User: What surface does this minibinder cover on PdeM, the ligase-associated DNA damage response endonuclease from Bacteroidota?

Target: MTHSLDLAGESVEFHPWGGLYWPAQSTLLLSDLHLGKVMHFRKYGAAVPREALLRNFDRLSRICTQFQPRTLCFLGDLFHSHVNREWDLFEKWARETGSRLQLIVGNHDIISPLRYEALGFELFQHLETGPFRLTHHPEKSPGRFNIAGHIHPAVRLGGAGRQTLRLPCFHLRANQLILPAFGAFTGTHALDPEPGDQFFALTGDAVVPLAVEQTGPTP

Starting binder: QYENSEEILRRVVKILEKDGSKEAVEVYKGRLESDDQEVDIEEGEFFAAFGREALFEAIKEGKSEKVINALFDLINYFEDLTEEKRRQ

Co-folded model of the target and the binder:
């Protein structure tokens, strides 16, 4: 279940997997997929199910089917590692997509720009579009609302009994939104709330707006 | 923290074997039976994230409180382990 709100005068939707959809421009923003990580963990000999190996591509395909975006923009850290078999899966997916593909280059995007461009990607250090400035790292952005990733934000919530749980979240400030990581198997960084912060926690199938007093401190 | 890492995994895997999802049992039992007891930061992040998704599926499917609490324990175990290693 998506959560709708206005950012800088534009209607947007937060998706439970961490995507941001901007209907007026038919644009889907995703951050920090970190493809390549699942192949890394097969080294432990553990029975990592085949469904887990494909989870990110299934999510990517399903969110694109849901929104039918004309433009798909990745806010960096798309691949975590060198070209591997996950890159081959990504190439197949990218060649079959009808969306305009954009990448805001992040600090872990080490695959050659030429490989992305061969798939039709447009690459940027940053991108200004409408009232927004899109970056990988959060920036101060006078005159434009900053949308960024990189941080992998999370909040702590009370769970059943006395336990707490770190949930990925959207982190909203007066002139900035930080997206959660889209990647199903990425780490999180729990944030300490500050006055004026708004958090939108991901609970698997919903986006839950939180009041500041509902969030716990980082460990 | 009263339990060491092996004790927590054994307890939780037993609970999951009885009433948990087959995928979660396969993943965590595989980890318990591994000869390599070292868990690096990226592995810990993976198991915590996997556990979080398994938890939400278990809630959606109406699994018992015992299963839900077991998944909470595993998630917190791997998050705590990862934080400890970051400090080293």

Advisor: It covers several loops, a strand and part of a helix, mixing hydrophobic and mostly positive charged side chains. All structures and outcomes here are computed, with nothing measured in an assay.

User: Call the best so far the working design, and take residues as the binder's unless marked as the target's. Arg52 rests on target Pro168, while Asn69 grazes target Gln163 and Asp73 hydrogen-bonds to it. With aspartate in place of Arg52, tryptophan in place of Asn69 and tyrosine in place of Asp73, would binding get stronger?

Advisor: No, it is predicted to weaken greatly. No reliable pose emerges, so contacts cannot explain why.

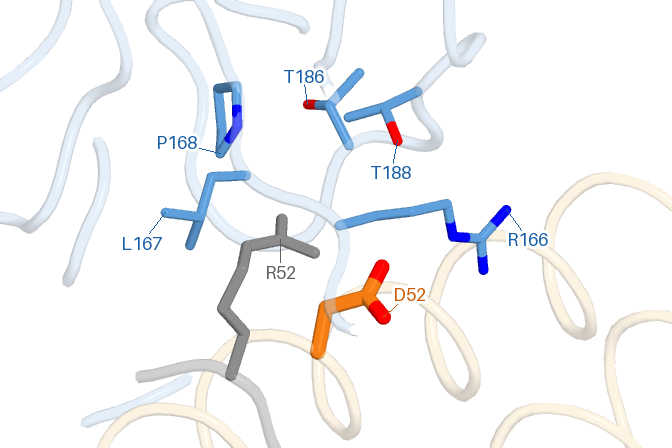
Aspartate (new, orange) in place of Arg52 (old, gray), near target Arg166 and Pro168 (blue). These views use one predicted model apiece and draw its polar contacts as dashes; the description keeps to bonds found in a majority of the models.

User: Glu26 grazes target Ala47 and Pro49, Gln37 has no steady partner, and Phe72 touches target Gln163 and Leu165. How would you describe the impact of glutamine in place of Glu26, lysine in place of Gln37 and isoleucine in place of Phe72?

Advisor: Positive, by prediction, making this the working design. Ile72 keeps only target Gln163, which gains a hydrogen bond from Asn69's backbone. No single change can take the credit.

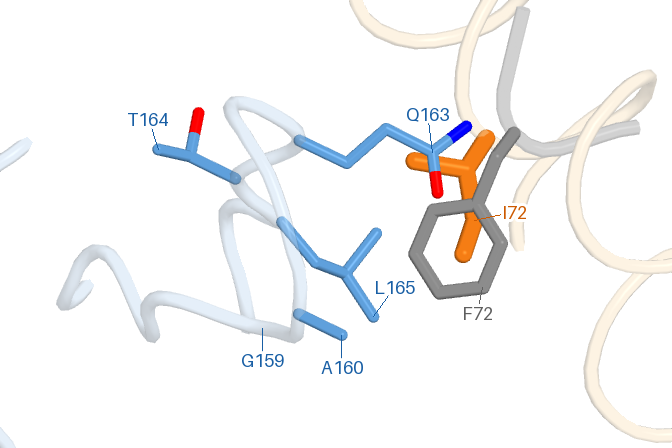
Isoleucine in place of Phe72, near target Gln163 and Leu165.

User: Phe46 nestles against target Phe41, Val48 and Phe185, and Asp73 bonds to target Gln163. Would asparagine in place of Phe46 and serine in place of Asp73 be a step backward?

Advisor: Yes, predicted binding worsens sharply. Ser73 keeps the bond. Asn46 hydrogen-bonds to target Lys37 but loses target Val48 and Phe185, probably leaving that greasy patch poorly covered.

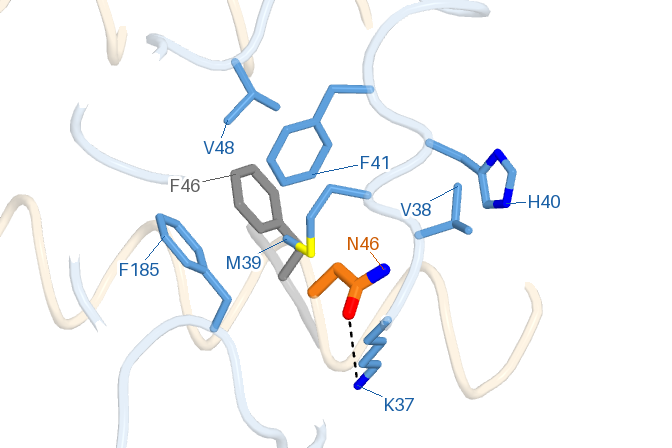
Asparagine in place of Phe46, near target Phe41, Val48 and Phe185.

User: Asp36 has no steady partner, and Glu83 salt-bridges target Arg156 and Arg166. Do glutamine in place of Asp36 and aspartate in place of Glu83 do anything at all?

Advisor: Yes, they strengthen predicted binding and join the working design. The shorter Asp83 bridges only target Arg166; the contacts don't explain the gain.

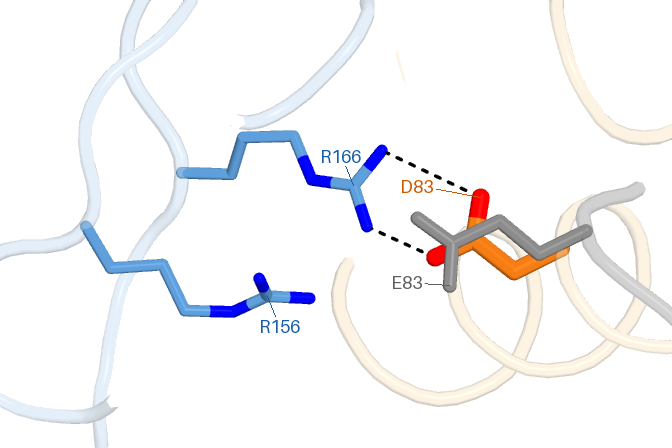
Aspartate in place of Glu83, near target Arg156 and Arg166.

User: Asp73 bonds to target Gln163, and Asp83 has that bridge. Should we expect improvement from glutamine in place of Asp73 and tryptophan in place of Asp83?

Advisor: No, expect a decline. Both links disappear, suggesting at least one matters.

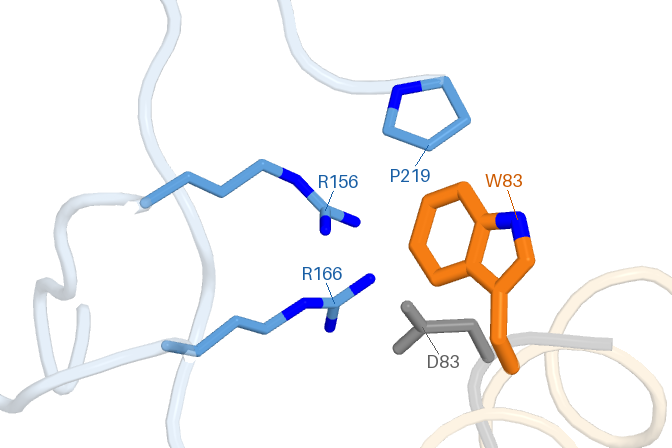
Tryptophan in place of Asp83, near target Arg156 and Arg166.

User: Glu43 grazes target Phe41, and Phe50 leans on target Phe185. With glutamine in place of Glu43 and valine in place of Phe50, would binding get stronger?

Advisor: No, predicted binding stays about the same, so the working design stands. Gln43 settles against target Phe41, and Val50 still reaches target Phe185, where a smaller hydrophobic group may suffice.

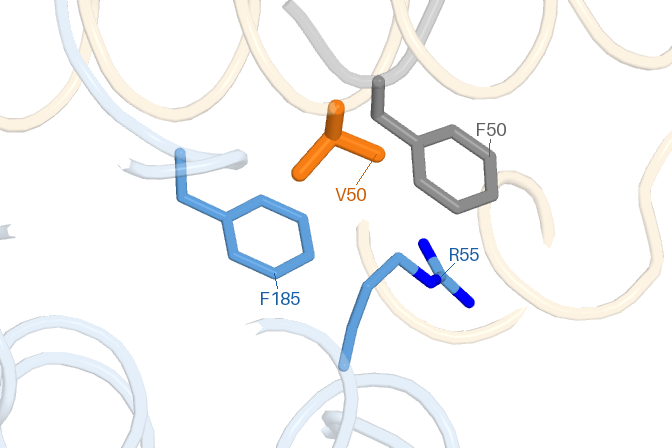
Valine in place of Phe50, near target Arg55 and Phe185.

User: Gln36 lacks a partner, Glu42 touches target Phe41, Glu43 grazes it, and Glu79 bridges target Arg166. What is the impact of methionine in place of Gln36, glutamine in place of Glu42, aspartate in place of Glu43 and lysine in place of Glu79?

Advisor: Strongly negative, by prediction. Asp43 gains target Lys43 and Tyr44, but Gln42 loses contact, and Lys79 puts positive charge beside target Arg166, a plausible source of repulsion.

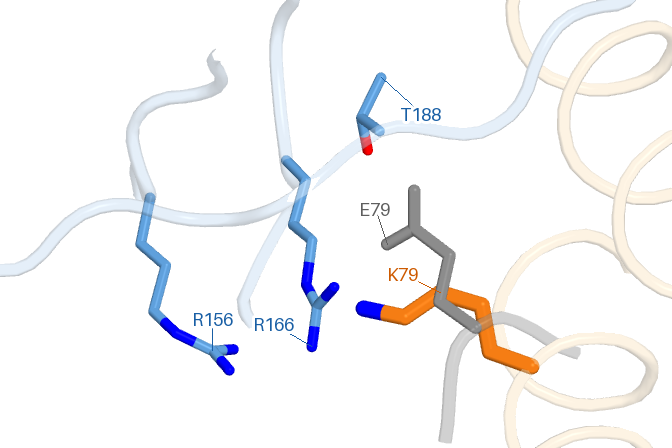
Lysine in place of Glu79, near target Arg156 and Arg166.

User: Phe50 meets target Phe185; Arg52 touches target Pro168 and bonds to target Arg166's backbone. Would tyrosine in place of Phe50 and valine in place of Arg52 be a step backward?

Advisor: Yes, modelled binding worsens. Tyr50 keeps its partner, but the pose shifts, and valine cannot supply arginine's reach or side-chain hydrogen bond, a likely cost.

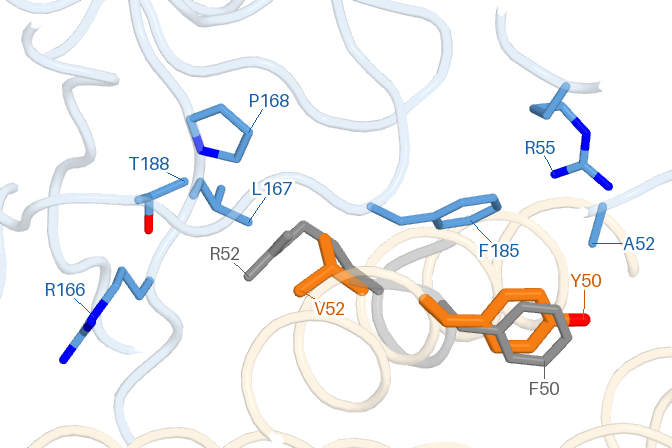
Valine in place of Arg52 and tyrosine in place of Phe50, near target Pro168 and Phe185.

User: Glu43 grazes target Phe41, Phe46 covers the greasy patch, Glu53 bridges target Arg55 and Arg59, and Asn76 bonds to target Thr164's backbone. Does a candidate with tyrosine in place of Glu43, glutamine in place of Phe46, isoleucine in place of Glu53 and valine in place of Asn76 bind any differently?

Advisor: Yes, more weakly in the predictions. Tyr43 finds target Tyr44 and Ile53 finds target Phe185, but the binder shifts. Gln46's reduced packing and Val76's missing hydrogen bond may outweigh those gains.

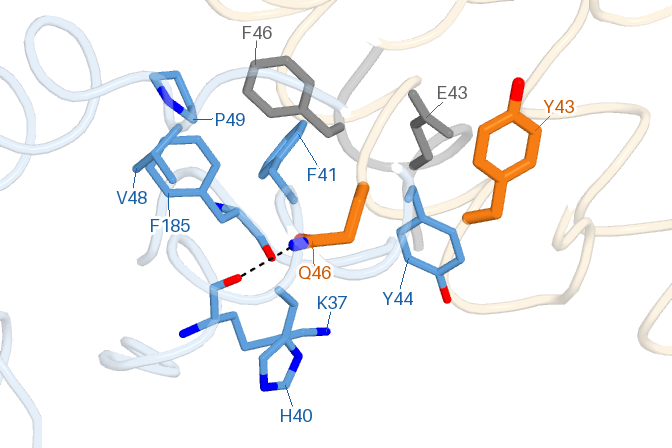
Glutamine in place of Phe46 and tyrosine in place of Glu43, near target Phe41 and Tyr44.

User: Glu45 bridges target Lys37, while Phe46, Arg52 and Glu53 have the partners just described. Should we expect improvement from glutamine in place of Glu45, arginine in place of Phe46 and tyrosine in place of both Arg52 and Glu53?

Advisor: No, expect a steep decline. The binder cannot be placed reliably, perhaps because hydrophobic packing and salt bridges are removed together.

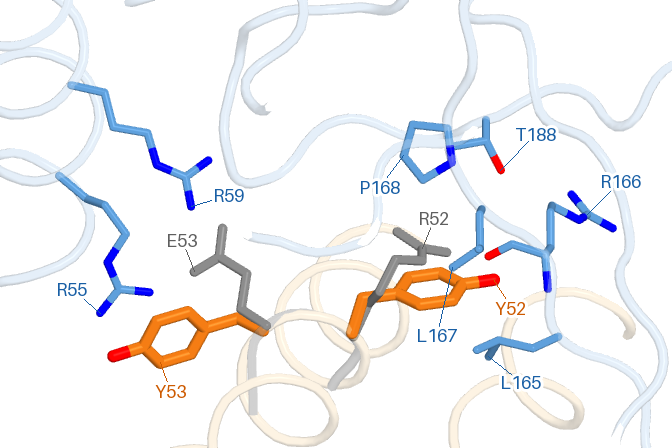
Tyrosine in place of Arg52 and Glu53, overlaid on the earlier pose near target Arg55, Arg59 and Pro168.

User: Glu45 also touches target Gly187, and Ile75 lies against target Leu165. With leucine in place of Glu45 and tyrosine in place of Ile75, would binding get stronger?

Advisor: No, it is predicted to weaken instead. Tyr75 keeps its partner and bonds to target Arg166's backbone, but Leu45 cannot bridge target Lys37, possibly the larger effect.

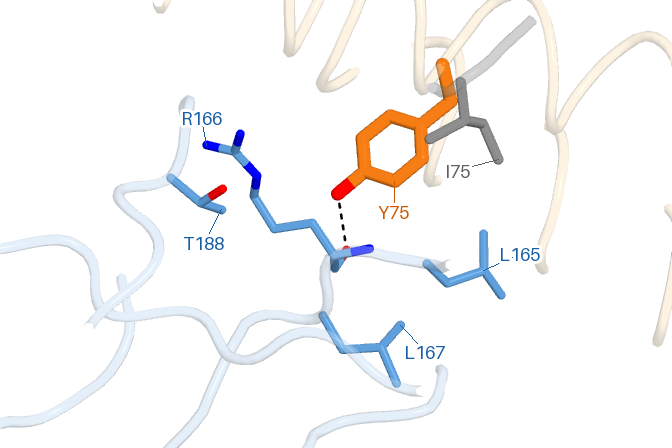
Tyrosine in place of Ile75, near target Leu165 and Arg166.

User: Arg31 lacks a steady partner, Phe50 meets target Phe185, and Glu53 and Glu79 bridge target arginines. How would you rate tyrosine in place of Arg31, glutamate in place of Phe50, methionine in place of Glu53 and aspartate in place of Glu79?

Advisor: Very negative, the predictions say. Tyr31 and Met53 find packing, and Asp79 keeps its bridge. Glu50 trades target Phe185 for a bridge to target Arg55, so lost hydrophobic cover is a suspect.

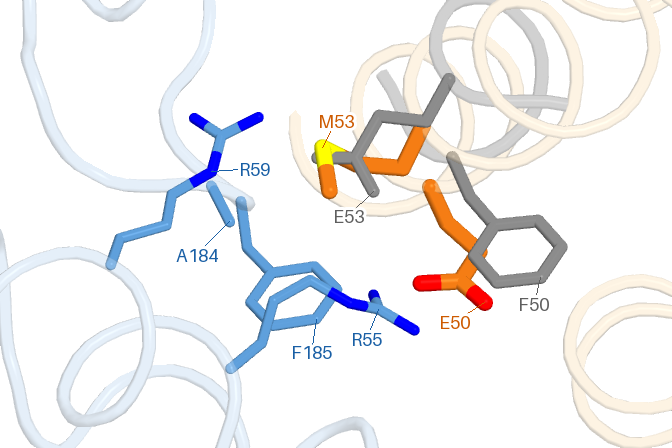
Methionine in place of Glu53 and glutamate in place of Phe50, near target Arg55 and Phe185.

User: Would serine in place of Phe46, on the greasy patch, and glycine in place of Glu53, by target Arg55 and Arg59, be a step backward?

Advisor: Yes, computed binding worsens greatly, with no dependable pose. Such small residues probably leave gaps, and glycine may loosen the helix.

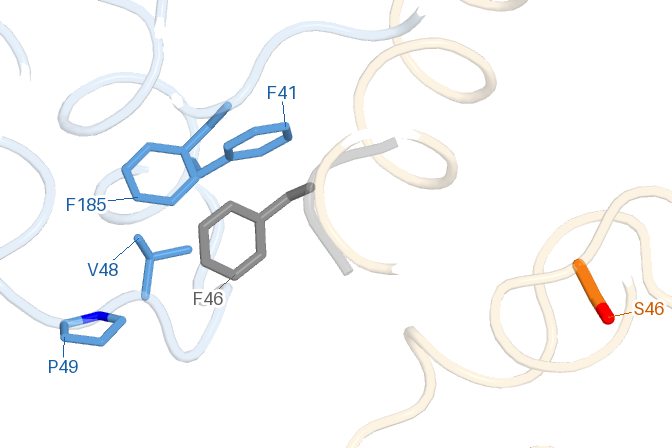
Serine in place of Phe46, overlaid on the earlier pose near target Phe41, Val48 and Phe185.

User: Gln26 now lacks a steady partner, Ile72 touches target Gln163, and Asp83 bridges target Arg166. Does restoring glutamate in place of Gln26 and Asp83, and phenylalanine in place of Ile72, do anything?

Advisor: Yes, it weakens predicted binding, although all three gain contacts. Asp73 loses its bond to target Gln163, which may contribute.

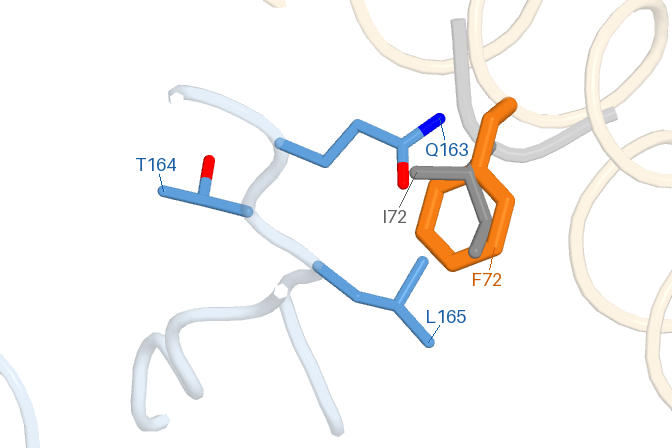
Phenylalanine in place of Ile72, near target Gln163 and Leu165.

User: Lys14 and Gln36 lack partners, Glu53 bridges target Arg55 and Arg59, and Glu79 bridges target Arg166. Should we expect improvement from glutamate in place of Lys14, aspartate in place of Gln36, leucine in place of Glu53 and asparagine in place of Glu79?

Advisor: Yes, improvement is expected, and this candidate becomes the working design. Those bridges go, but Leu53 joins the cluster around target Phe185, and Asn79 still touches target Arg166. Added burial may help, though isoleucine and methionine at 53 appear in losing candidates with other changes, and leucine is never tried alone.

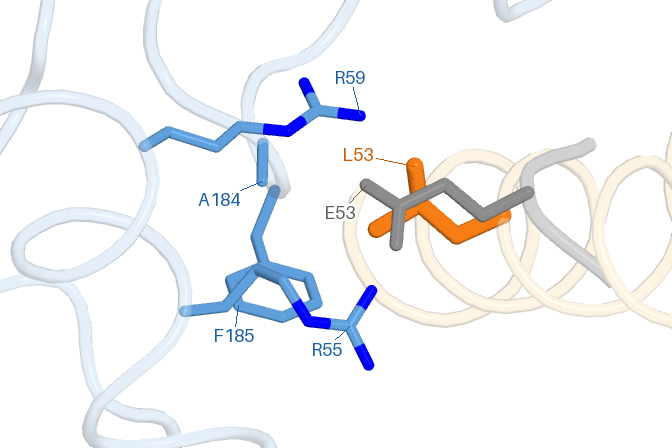
Leucine in place of Glu53, near target Arg55, Arg59 and Phe185.

User: Arg31 now touches target Tyr44, Phe50 meets target Phe185, and Val67 has no partner. With tyrosine in place of Arg31, glutamine in place of Phe50 and isoleucine in place of Val67, would binding get stronger?

Advisor: No, modelled binding weakens. These positions keep the same contacts, but polar glutamine probably suits target Phe185 less well.

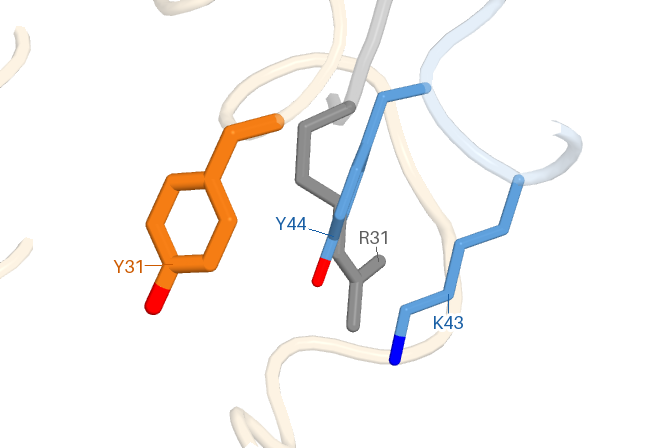
Tyrosine in place of Arg31, near target Lys43 and Tyr44.

User: Asp40 and Asn69 lack steady partners, while Phe56 sits against target Leu167, Thr203 and Gly204. What is the impact of glutamine in place of Asp40, methionine in place of Phe56 and aspartate in place of Asn69?

Advisor: Heavily negative, as computed. Asp69 brushes target Gln163, and Met56 retains only target Gly204, perhaps because it cannot match the ring's broad face.

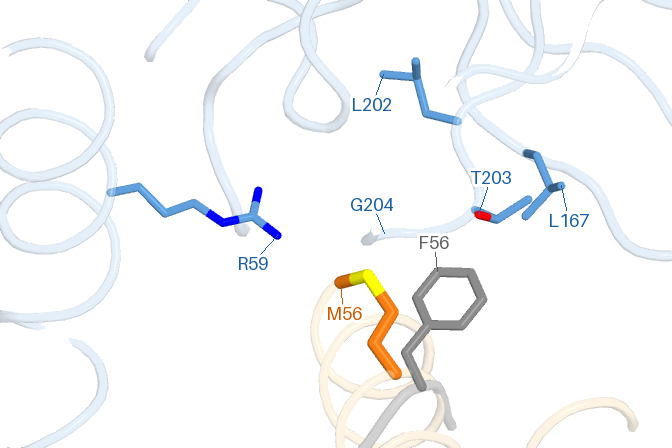
Methionine in place of Phe56, near target Leu167, Thr203 and Gly204.

User: Asp35 has no partner, and Phe56 has those same three. Would proline in place of Asp35 and aspartate in place of Phe56 be a step backward?

Advisor: Yes, predicted binding worsens. Asp56 merely brushes target Thr203, again suggesting that the ring's packing matters.

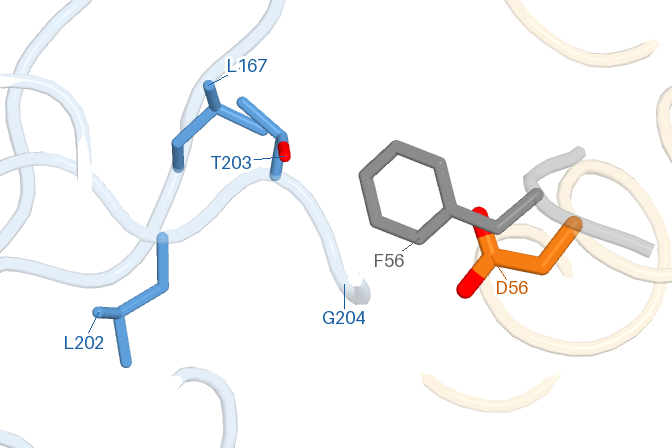
Aspartate in place of Phe56, near target Leu167, Thr203 and Gly204.

User: Which design comes out best?

Advisor: The working design with Glu14, Gln26, Lys37, Leu53, Ile72, Asn79 and Asp83, and the original Asp36 restored. It is predicted to bind far better than the start, with a confidently modelled interface.

Final binder: QYENSEEILRRVVEILEKDGSKEAVQVYKGRLESDDKEVDIEEGEFFAAFGRLALFEAIKEGKSEKVINALIDLINYFNDLTDEKRRQ

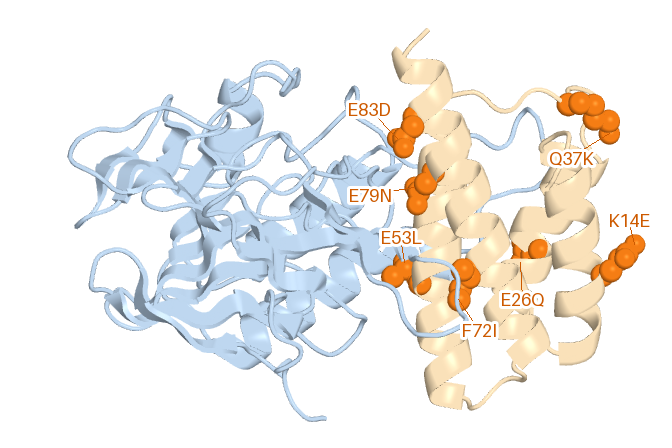
The final complex, with the target pale blue, the binder pale orange and side chains that differ from the start as orange spheres.

User: What does this target want from a binder?

Advisor: The predictions favor a hydrophobic center: Phe46 against target Phe41 and Phe185, with Ala49, Phe50 and Leu53 around the latter ring. Valine seems tolerated at 50. They also favor Phe56 against target Leu167, with Leu55 and Ile75 covering target Leu165.

Around that center, they favor acids at 45 and 83 facing target Lys37 and Arg166, Arg52 along target Pro168, and Asn76 bonding to target Thr164's backbone. They disfavor small or polar residues at 46, polar ones at 50, replacing Arg52 or Phe56, and positive charge at 79. Since every candidate combines changes, each of these preferences remains an inference.